Biochemist: Which surface of the target does this nanobody cover?

Structural biologist: A largely hydrophobic helix face and the edge of the neighbouring strand, in a BON domain-containing protein from Actinoplanes rishiriensis. The structures are models, so every effect on binding is a prediction rather than a measurement.

Biochemist: Here is the target sequence, possibly a single domain: MTPFTSGSPGEPDRGFAASPTPADVDLAVHAAHCLVEALAGDTYEIAVQAQNGVVVLEGVVASDRARTFAHRVVWAVPAVRDVSNRLVVA

And the starting nanobody, numbered sequentially rather than by an antibody scheme: EVQLVESGGGLVQAGGSLRLSCVASGITSTLPNMAWYRQPPGNERDWVATIIGNVLIYADSVKGRFTVSRDNAKNTLYLQMNSLEPEDTATYYCWDRDRQIWGQGTLVTVSS

Backbone model:
């Protein structure tokens, strides 16, 4: 993804947050499929967001083990550059 | 043959809430991979949210205001829409990712 062409006249000002790209959505979907498989049988609700290879996990899992495992699973997804794990144990 | 039917659309004032339903019929298995899209009048269909199992993905424009949930026993997908804005006016469609089928849509109109 290239939200801005380098050197283009009139590049957007820094006042706007970048919207997710199709690649970001595909990454979030891929991470979601991996999480569903990895956490099969667990109780959870996870929201996934991706931007420029950074995957953010928010929501609830049943244990710290599940929280840690979800992190590792998402890290293994191709094209992931970082994981921000905001999951809460409930 | 699988069919998706949306309902719950209507006219609501800005700041209001609506809950949309998408009922699947003719299936013999669950609907683990579903999404909501919307088509504003005169515009292209825009992605709103996706649910895969119990994992949720939202478009930035609706995050924090819209919530997707599912009742597998009823084969029903829900979209709870809060803090509605006139820009949310659109026909809302549910979509089954695995079967590549669309519902017929339900119109949501948000007045100022």
């Amino acid at each position: 993804m290239t939200p801005f062409t380098s050197g283009s006249p009139g590049e957007p000002d820094r006042g706007f947050a970048a919207s997710p790209t199709p690649a970001d959505v595909d990454l979030a979907v891929h991470a979601a499929h991996c999480l569903v498989e990895a956490l099969a049988g667990d109780t959870y609700e996870i929201a996934v967001q991706a931007q420029n290879g950074v995957v953010v996990l928010e929501g609830v899992v049943a244990s710290d083990r599940a929280r840690t495992f979800a992190h590792r699973v998402v890290w293994a997804v191709p094209a992931v550059r970082d994981v921000s794990n905001r999951l809460v144990v409930a | 043959e699988v069919q998706l039917v949306e309902s719950g659309g209507g006219l609501v004032q800005a700041g209001g809430s609506l809950r949309l339903s998408c009922v699947a019929s003719g299936i013999t298995s669950t609907l683990p991979n579903m999404a909501w899209y919307r088509q504003p009048p005169g515009n292209e269909r825009d992605w709103v949210a996706t649910i895969i199992g119990n994992v949720l993905i939202y478009a930035d424009s609706v995050k924090g205001r819209f919530t997707v949930s599912r009742d597998n026993a009823k084969n029903t997908l829900y979209l709870q829409m809060n803090s509605l804005e006139p820009e949310d006016t659109a026909t809302y469609y549910c979509w089954d990712r695995d079967r590549q089928i669309w519902g017929q849509g339900t119109l949501v109109t948000v007045s100022s």

Our first candidate changes the binder's Leu56 to Ile and Ile57 to Phe, both in CDR2. What happens?

Structural biologist: The pair is predicted to diminish binding sharply. Leu56 starts against the target strand's Glu45 and Ala47, with backbone hydrogen bonds to Ile46 and Val48, while Ile57 meets the helix at Ala28 and Val29. The variant has no reliable pose, and the substitutions can't be judged separately here.

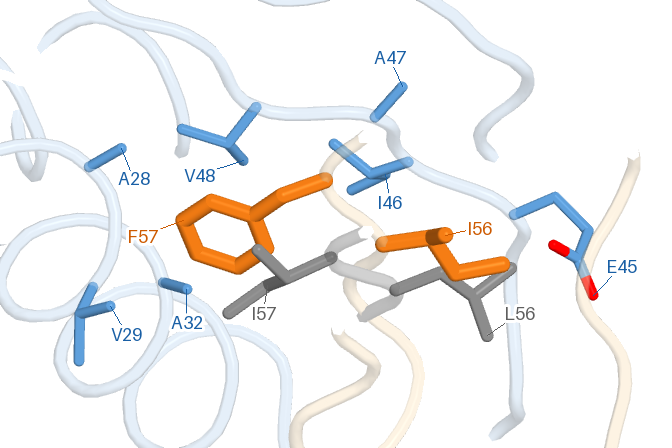
Leu56 to Ile and Ile57 to Phe near target Ala28, Val29, Glu45 and Ala47, with old side chains gray, new ones orange and target residues blue. Only one of the repeated predictions is pictured each time, with dashes for its possible hydrogen bonds; some don't hold up in repeat predictions, and the text doesn't count them.

Biochemist: What about Gly53 to Ala with Asn54 to Met, in the same loop?

Structural biologist: That is also predicted to diminish binding greatly. Gly53 only grazes target Val36, whereas Asn54 rests on target Tyr44 and forms a backbone hydrogen bond with Ile46. No convincing complex emerges, and either change could be responsible.

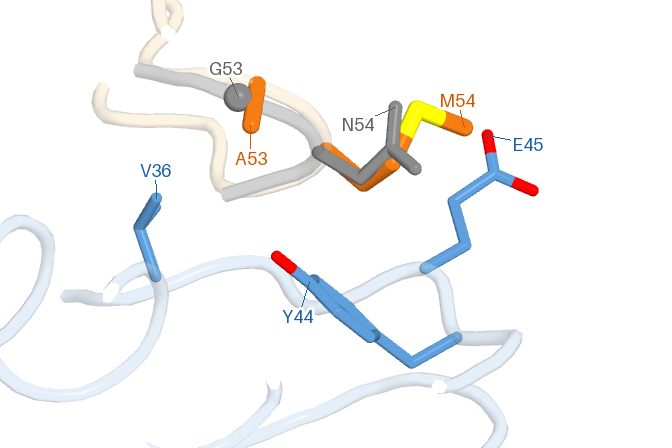
Gly53 to Ala and Asn54 to Met beside target Val36 and Tyr44.

Biochemist: And Gly53 to Arg alone?

Structural biologist: Arginine is predicted to diminish binding. It reaches target Val36, but the pose shifts. Despite new contacts for the binder's Ile52 and Asn54, Ile52 leaves target Val29 and Ala32, and framework Trp47 leaves target Val25. A long, charged side chain may suit this nonpolar spot poorly.

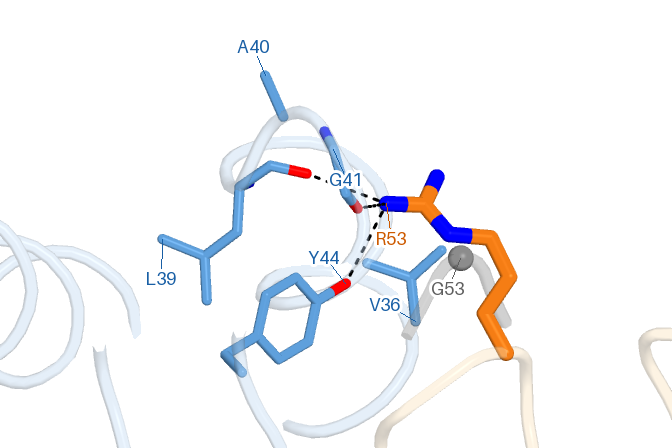
Gly53 to Arg near target Val36, Leu39 and Tyr44.

Biochemist: How does Leu56 to Met fare?

Structural biologist: It is predicted to boost binding, making this the best design so far. Met56 keeps both backbone bonds and the contact with target Glu45, but loses Ala47, and the binder's Trp47 slips off target Val25 as the pose moves. A flexible, unbranched chain may lie more comfortably along the strand, though the contacts don't explain the gain.

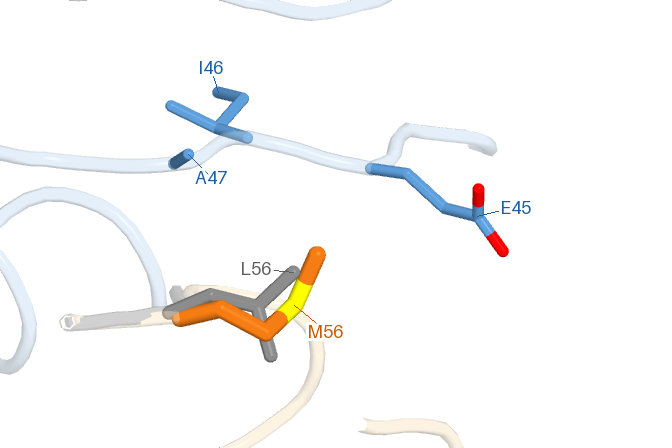
Leu56 to Met by target Glu45, Ile46 and Ala47, with the old binder laid onto the new pose.

Biochemist: Building on that, Met56 to Asn?

Structural biologist: The models predict that it diminishes binding severely. The backbone bonds to target Ile46 and Val48 survive, but the packing against Glu45 goes. A short, polar side chain probably covers the strand less well.

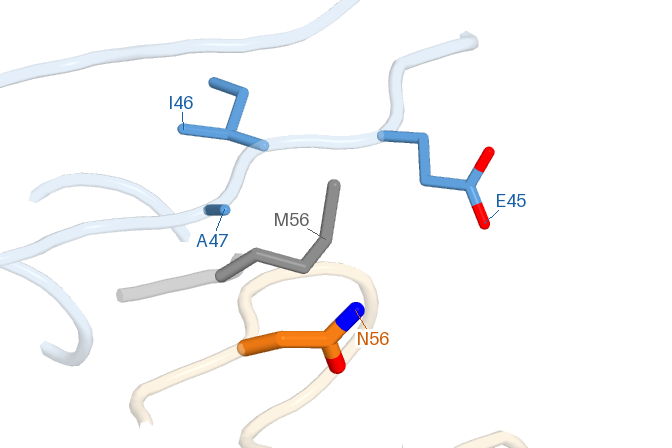
Met56 to Asn beside target Glu45, Ile46 and Ala47.

Biochemist: Back on the Met56 design, what of Ile52 to Trp with Asn54 to Tyr?

Structural biologist: Together they are predicted to diminish binding heavily. Ile52 had been lying against the target helix at Ala32 and His33, and Asn54 against Tyr44. Two large rings may crowd the site, but without a dependable pose that is conjecture.

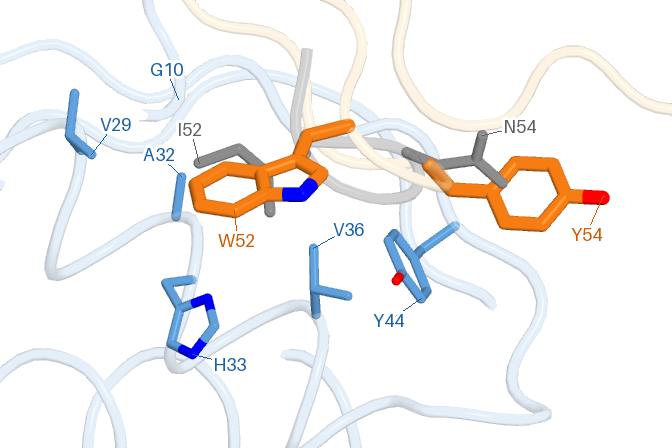
Ile52 to Trp and Asn54 to Tyr near target Ala32, His33 and Tyr44.

Biochemist: Suppose we take Met56 to Arg.

Structural biologist: That is predicted to diminish binding substantially. Arg56 forms a salt bridge with target Glu45 and keeps the backbone bonds, and the shifted pose returns the binder's Trp47 to target Val25. The contacts look favorable, so they don't explain the loss. Perhaps the charge pair fails to repay the cost of shedding water.

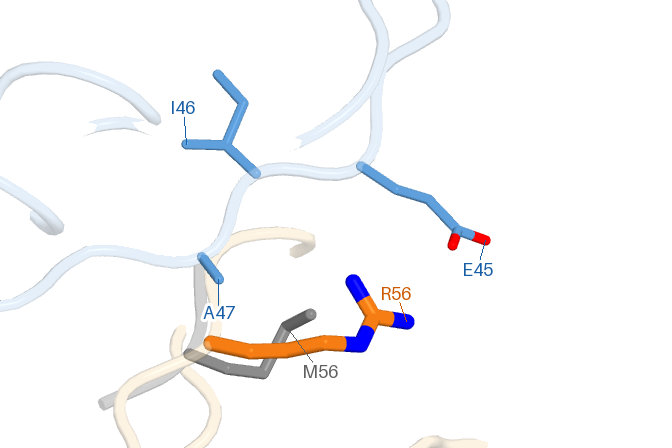
Met56 to Arg next to target Glu45, Ile46 and Ala47.

Biochemist: Over in CDR3, what does Trp95 to Phe do?

Structural biologist: This substitution is predicted to boost binding, and it joins Met56 in the best design so far. Trp95 touched target Pro3, while Phe95 has no consistent partner. The pose adjusts and the binder's Trp47 regains target Val25, so the benefit may be indirect, with a smaller ring letting the nanobody settle differently.

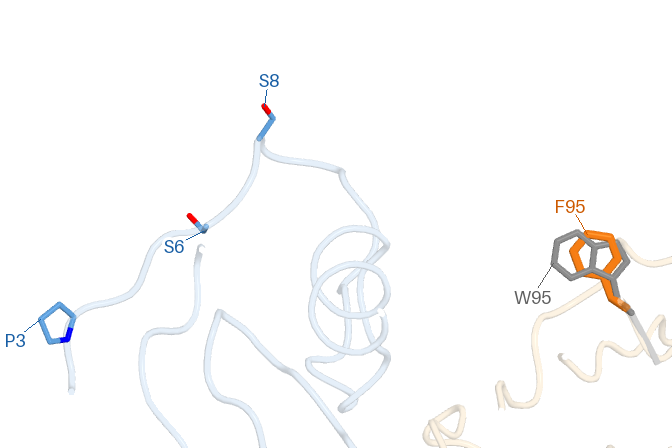
Trp95 to Phe near target Pro3, Ser6 and Ser8.

Biochemist: With both carried forward, how about Ile57 to Phe by itself?

Structural biologist: Phenylalanine is predicted to diminish binding drastically, leaving no trustworthy pose. Isoleucine fits against target Ala28 and Val29, where a rigid ring probably lacks room. This substitution could therefore account for the first candidate's result.

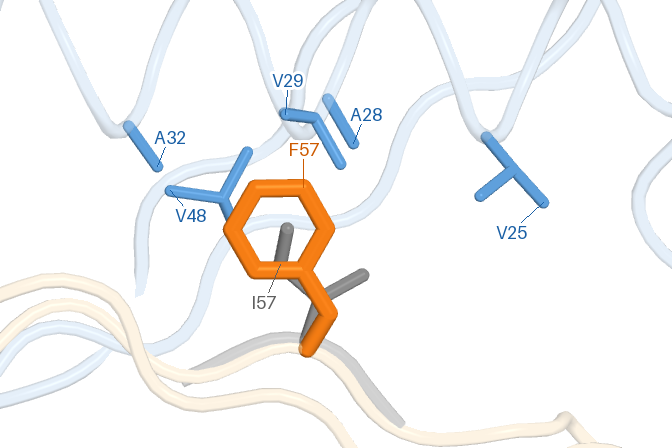
Ile57 to Phe near target Ala28, Val29 and Ala32, with the variant laid onto the earlier design's pose.

Biochemist: And Ile52 to Val together with Asn54 to Leu?

Structural biologist: The combination is predicted to diminish binding greatly. In the best design so far, Ile52 spans target Val29, Ala32, His33 and Val36, and Asn54 still meets Tyr44. Valine might cover less helix, or leucine might disturb the loop, but the variant's placement is too uncertain to tell.

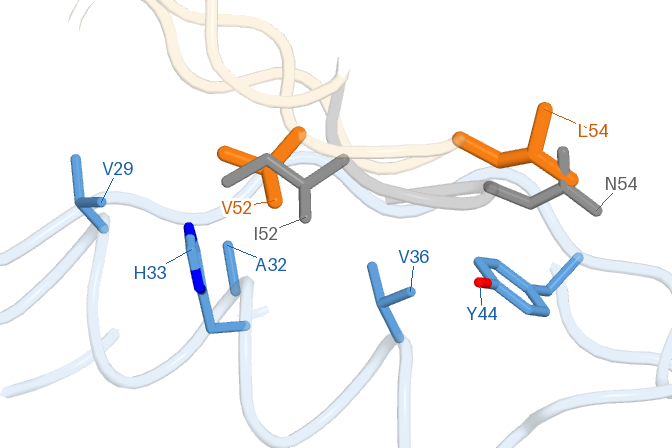
Ile52 to Val and Asn54 to Leu by target Val29, His33, Val36 and Tyr44.

Biochemist: What about Ile57 to Val?

Structural biologist: Predicted binding is essentially unchanged, so Ile57 stays. Valine holds target Ala28 but loses Val29. Meanwhile the binder's Val55 picks up target Leu35, and its Ile52 loses Ala32. The site seems to tolerate a slightly smaller branched side chain.

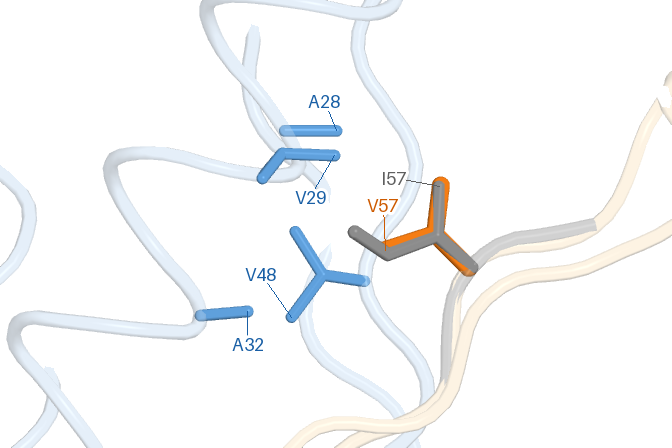
Ile57 to Val near target Ala28 and Val29, with the old binder laid onto the new pose.

Biochemist: And Asn54 to Ile on its own?

Structural biologist: That alone is predicted to diminish binding sharply. With no credible pose, neither the contact with target Tyr44 nor the bond to Ile46 can be confirmed. Asparagine readily adopts turn conformations that isoleucine resists, so it may shape the loop for strand pairing. That would also fit the paired candidates carrying Met, Tyr or Leu here.

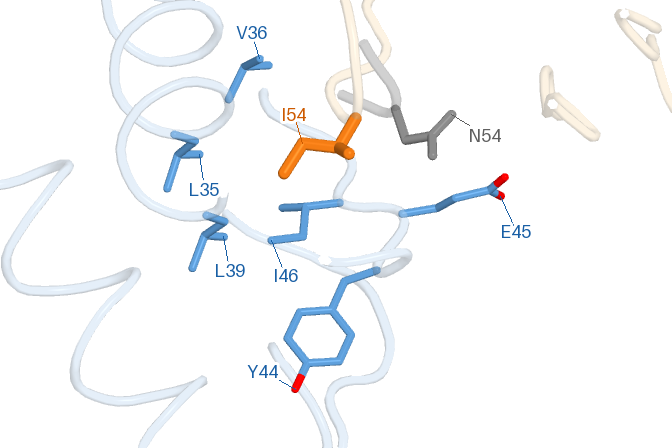
Asn54 to Ile beside target Tyr44, Glu45 and Ile46.

Biochemist: What if the binder's Asn33, in CDR1, goes to Tyr, and Met56 to Thr?

Structural biologist: This candidate is predicted to diminish binding. Tyr33 leans on target His33, which asparagine only brushed. Thr56 keeps the strand pairing and adds a hydrogen bond to the backbone of target Ile46, but loses Glu45, and the shifted binder's Trp47 leaves target Val25. Lost packing may outweigh the gains, though neither substitution is isolated.

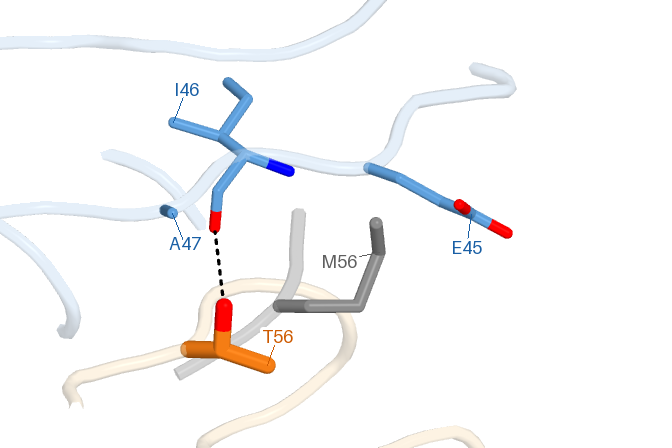
Met56 to Thr by target Glu45, Ile46 and Ala47.

Biochemist: How about Ile52 to Ser with Arg97 to Ile, in CDR3?

Structural biologist: They are predicted to diminish binding severely, and the nanobody finds no clear placement. Arg97 merely skimmed target Val29 and His33, whereas Ile52 covered the helix from Val29 to Val36. I suspect the loss of that hydrophobic cover, but the pair can't establish it.

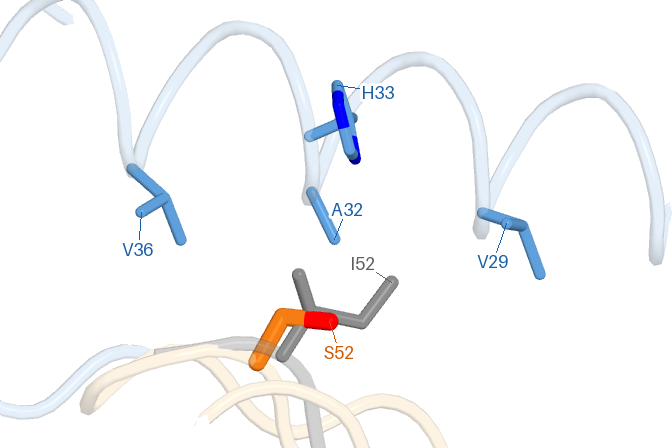
Ile52 to Ser near target Val29, Ala32, His33 and Val36.

Biochemist: And Ile57 to Tyr?

Structural biologist: Tyrosine is predicted to diminish binding markedly, again without a reliable pose. As with phenylalanine, the space that isoleucine fills against target Ala28 and Val29 appears too tight for a ring.

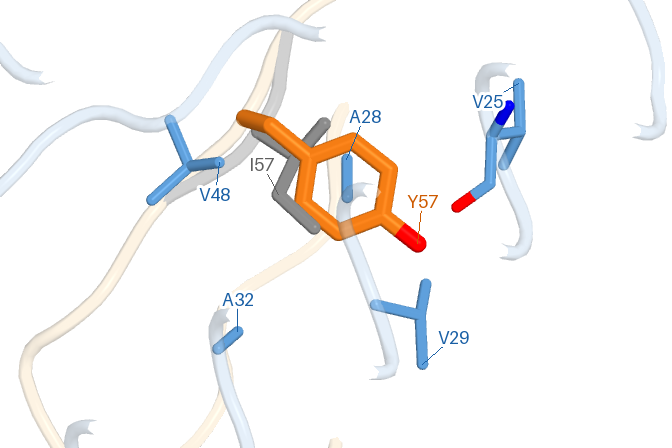
Ile57 to Tyr near target Ala28, Val29 and Ala32, with the variant laid onto the earlier design's pose.

Biochemist: What comes of Gly53 to Val with Arg97 to Asn?

Structural biologist: The two are predicted to boost binding, and both enter the best design so far. Val53 nestles against target Val36, which glycine hardly reached, and Asn97 makes no lasting contact. Target Ala32 passes from the binder's Ile52 to its Ile57. Compact valine plausibly adds hydrophobic contact without arginine's length and charge, though the credit could belong to either substitution.

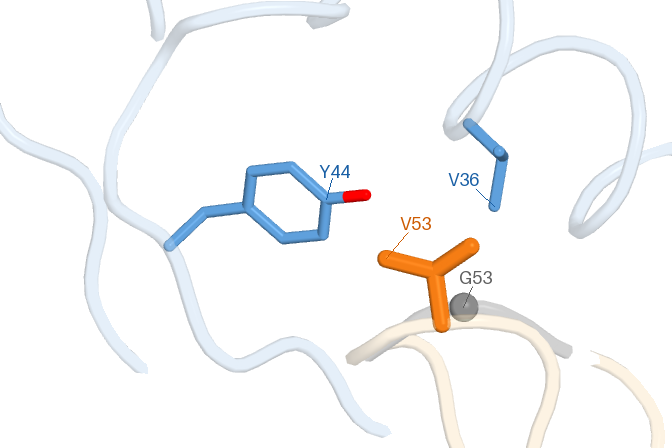
Gly53 to Val beside target Val36 and Tyr44.

Biochemist: From there, Ile52 to Pro and Asn54 to Arg?

Structural biologist: That pairing is predicted to diminish binding heavily. Ile52 had been touching target His33 and Val36, with Asn54 still at Tyr44 and Ile46. Proline could distort the backbone and arginine could upset the turn, but there is no dependable pose to inspect.

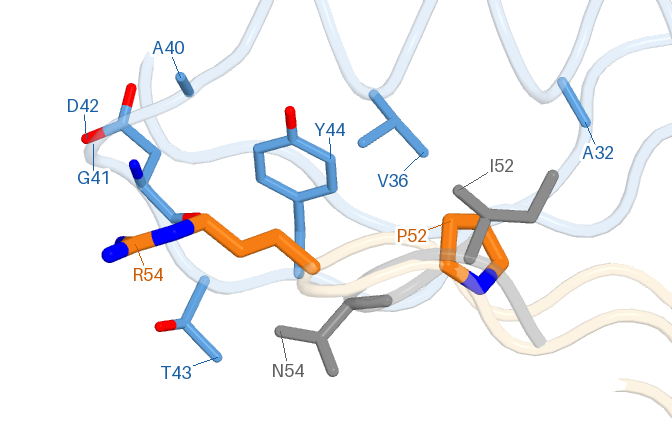
Ile52 to Pro and Asn54 to Arg near target Ala32, Val36 and Tyr44.

Biochemist: And Val55 to Leu, also in CDR2?

Structural biologist: Leucine is predicted to diminish binding greatly. Val55 sits between the target's helix and strand, touching Ala32, Val36, Tyr44 and Val48. Leucine gains Leu35 and Ile46 but loses Val48, while the binder's Ile57 swaps Ala32 for Val48. The extra bulk may strain a snug fit, and leucine also favors strand conformations less than valine does.

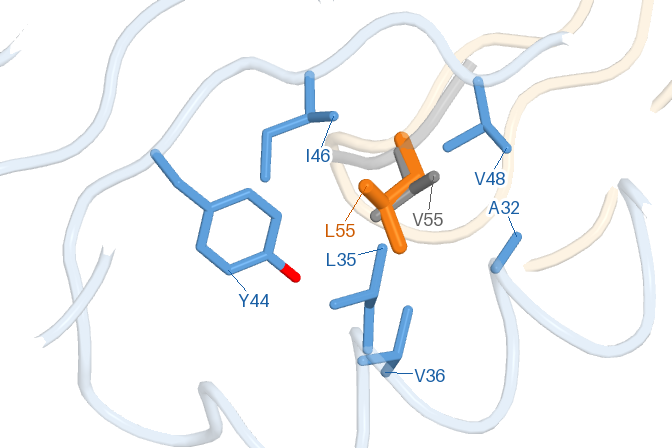
Val55 to Leu among target Ala32, Leu35, Val36, Ile46 and Val48.

Biochemist: Which design comes out best overall?

Structural biologist: The one combining Gly53 to Val, Leu56 to Met, Trp95 to Phe and Arg97 to Asn. It is predicted to bind far better than the start, and its interface is modelled with confidence.

Its sequence is: EVQLVESGGGLVQAGGSLRLSCVASGITSTLPNMAWYRQPPGNERDWVATIIVNVMIYADSVKGRFTVSRDNAKNTLYLQMNSLEPEDTATYYCFDNDRQIWGQGTLVTVSS

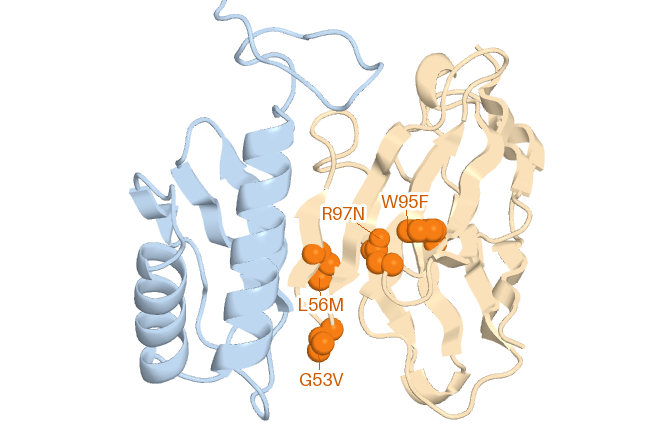
The whole final complex, with the target pale blue, the binder pale orange and side chains that differ from the start as orange spheres.

Biochemist: So what does this target want from a binder?

Structural biologist: The predictions favor a CDR2 that pairs with the target's strand through backbone bonds, from Asn54 to target Ile46 and from Met56 to target Ile46 and Val48. Asparagine is the preferred residue at 54. Methionine does best at 56, although its packing against target Glu45 drops out of the final model.

Toward the helix, they favor compact hydrophobic side chains: valine at binder position 55, isoleucine or valine at 57, and probably isoleucine at 52 and valine at 53, though those two are only examined alongside other substitutions. Around this core, framework Trp47 covers target Val25, Asp60 hydrogen-bonds to target Gln49, and Lys63 forms a salt bridge with target Glu58. CDR3's Phe95 and Asn97 need no steady target contact.

The predictions argue against rings at binder position 57, leucine at 55, isoleucine at 54, arginine at 53, and asparagine or arginine at 56. On this surface, fit appears to matter more than an extra contact or salt bridge.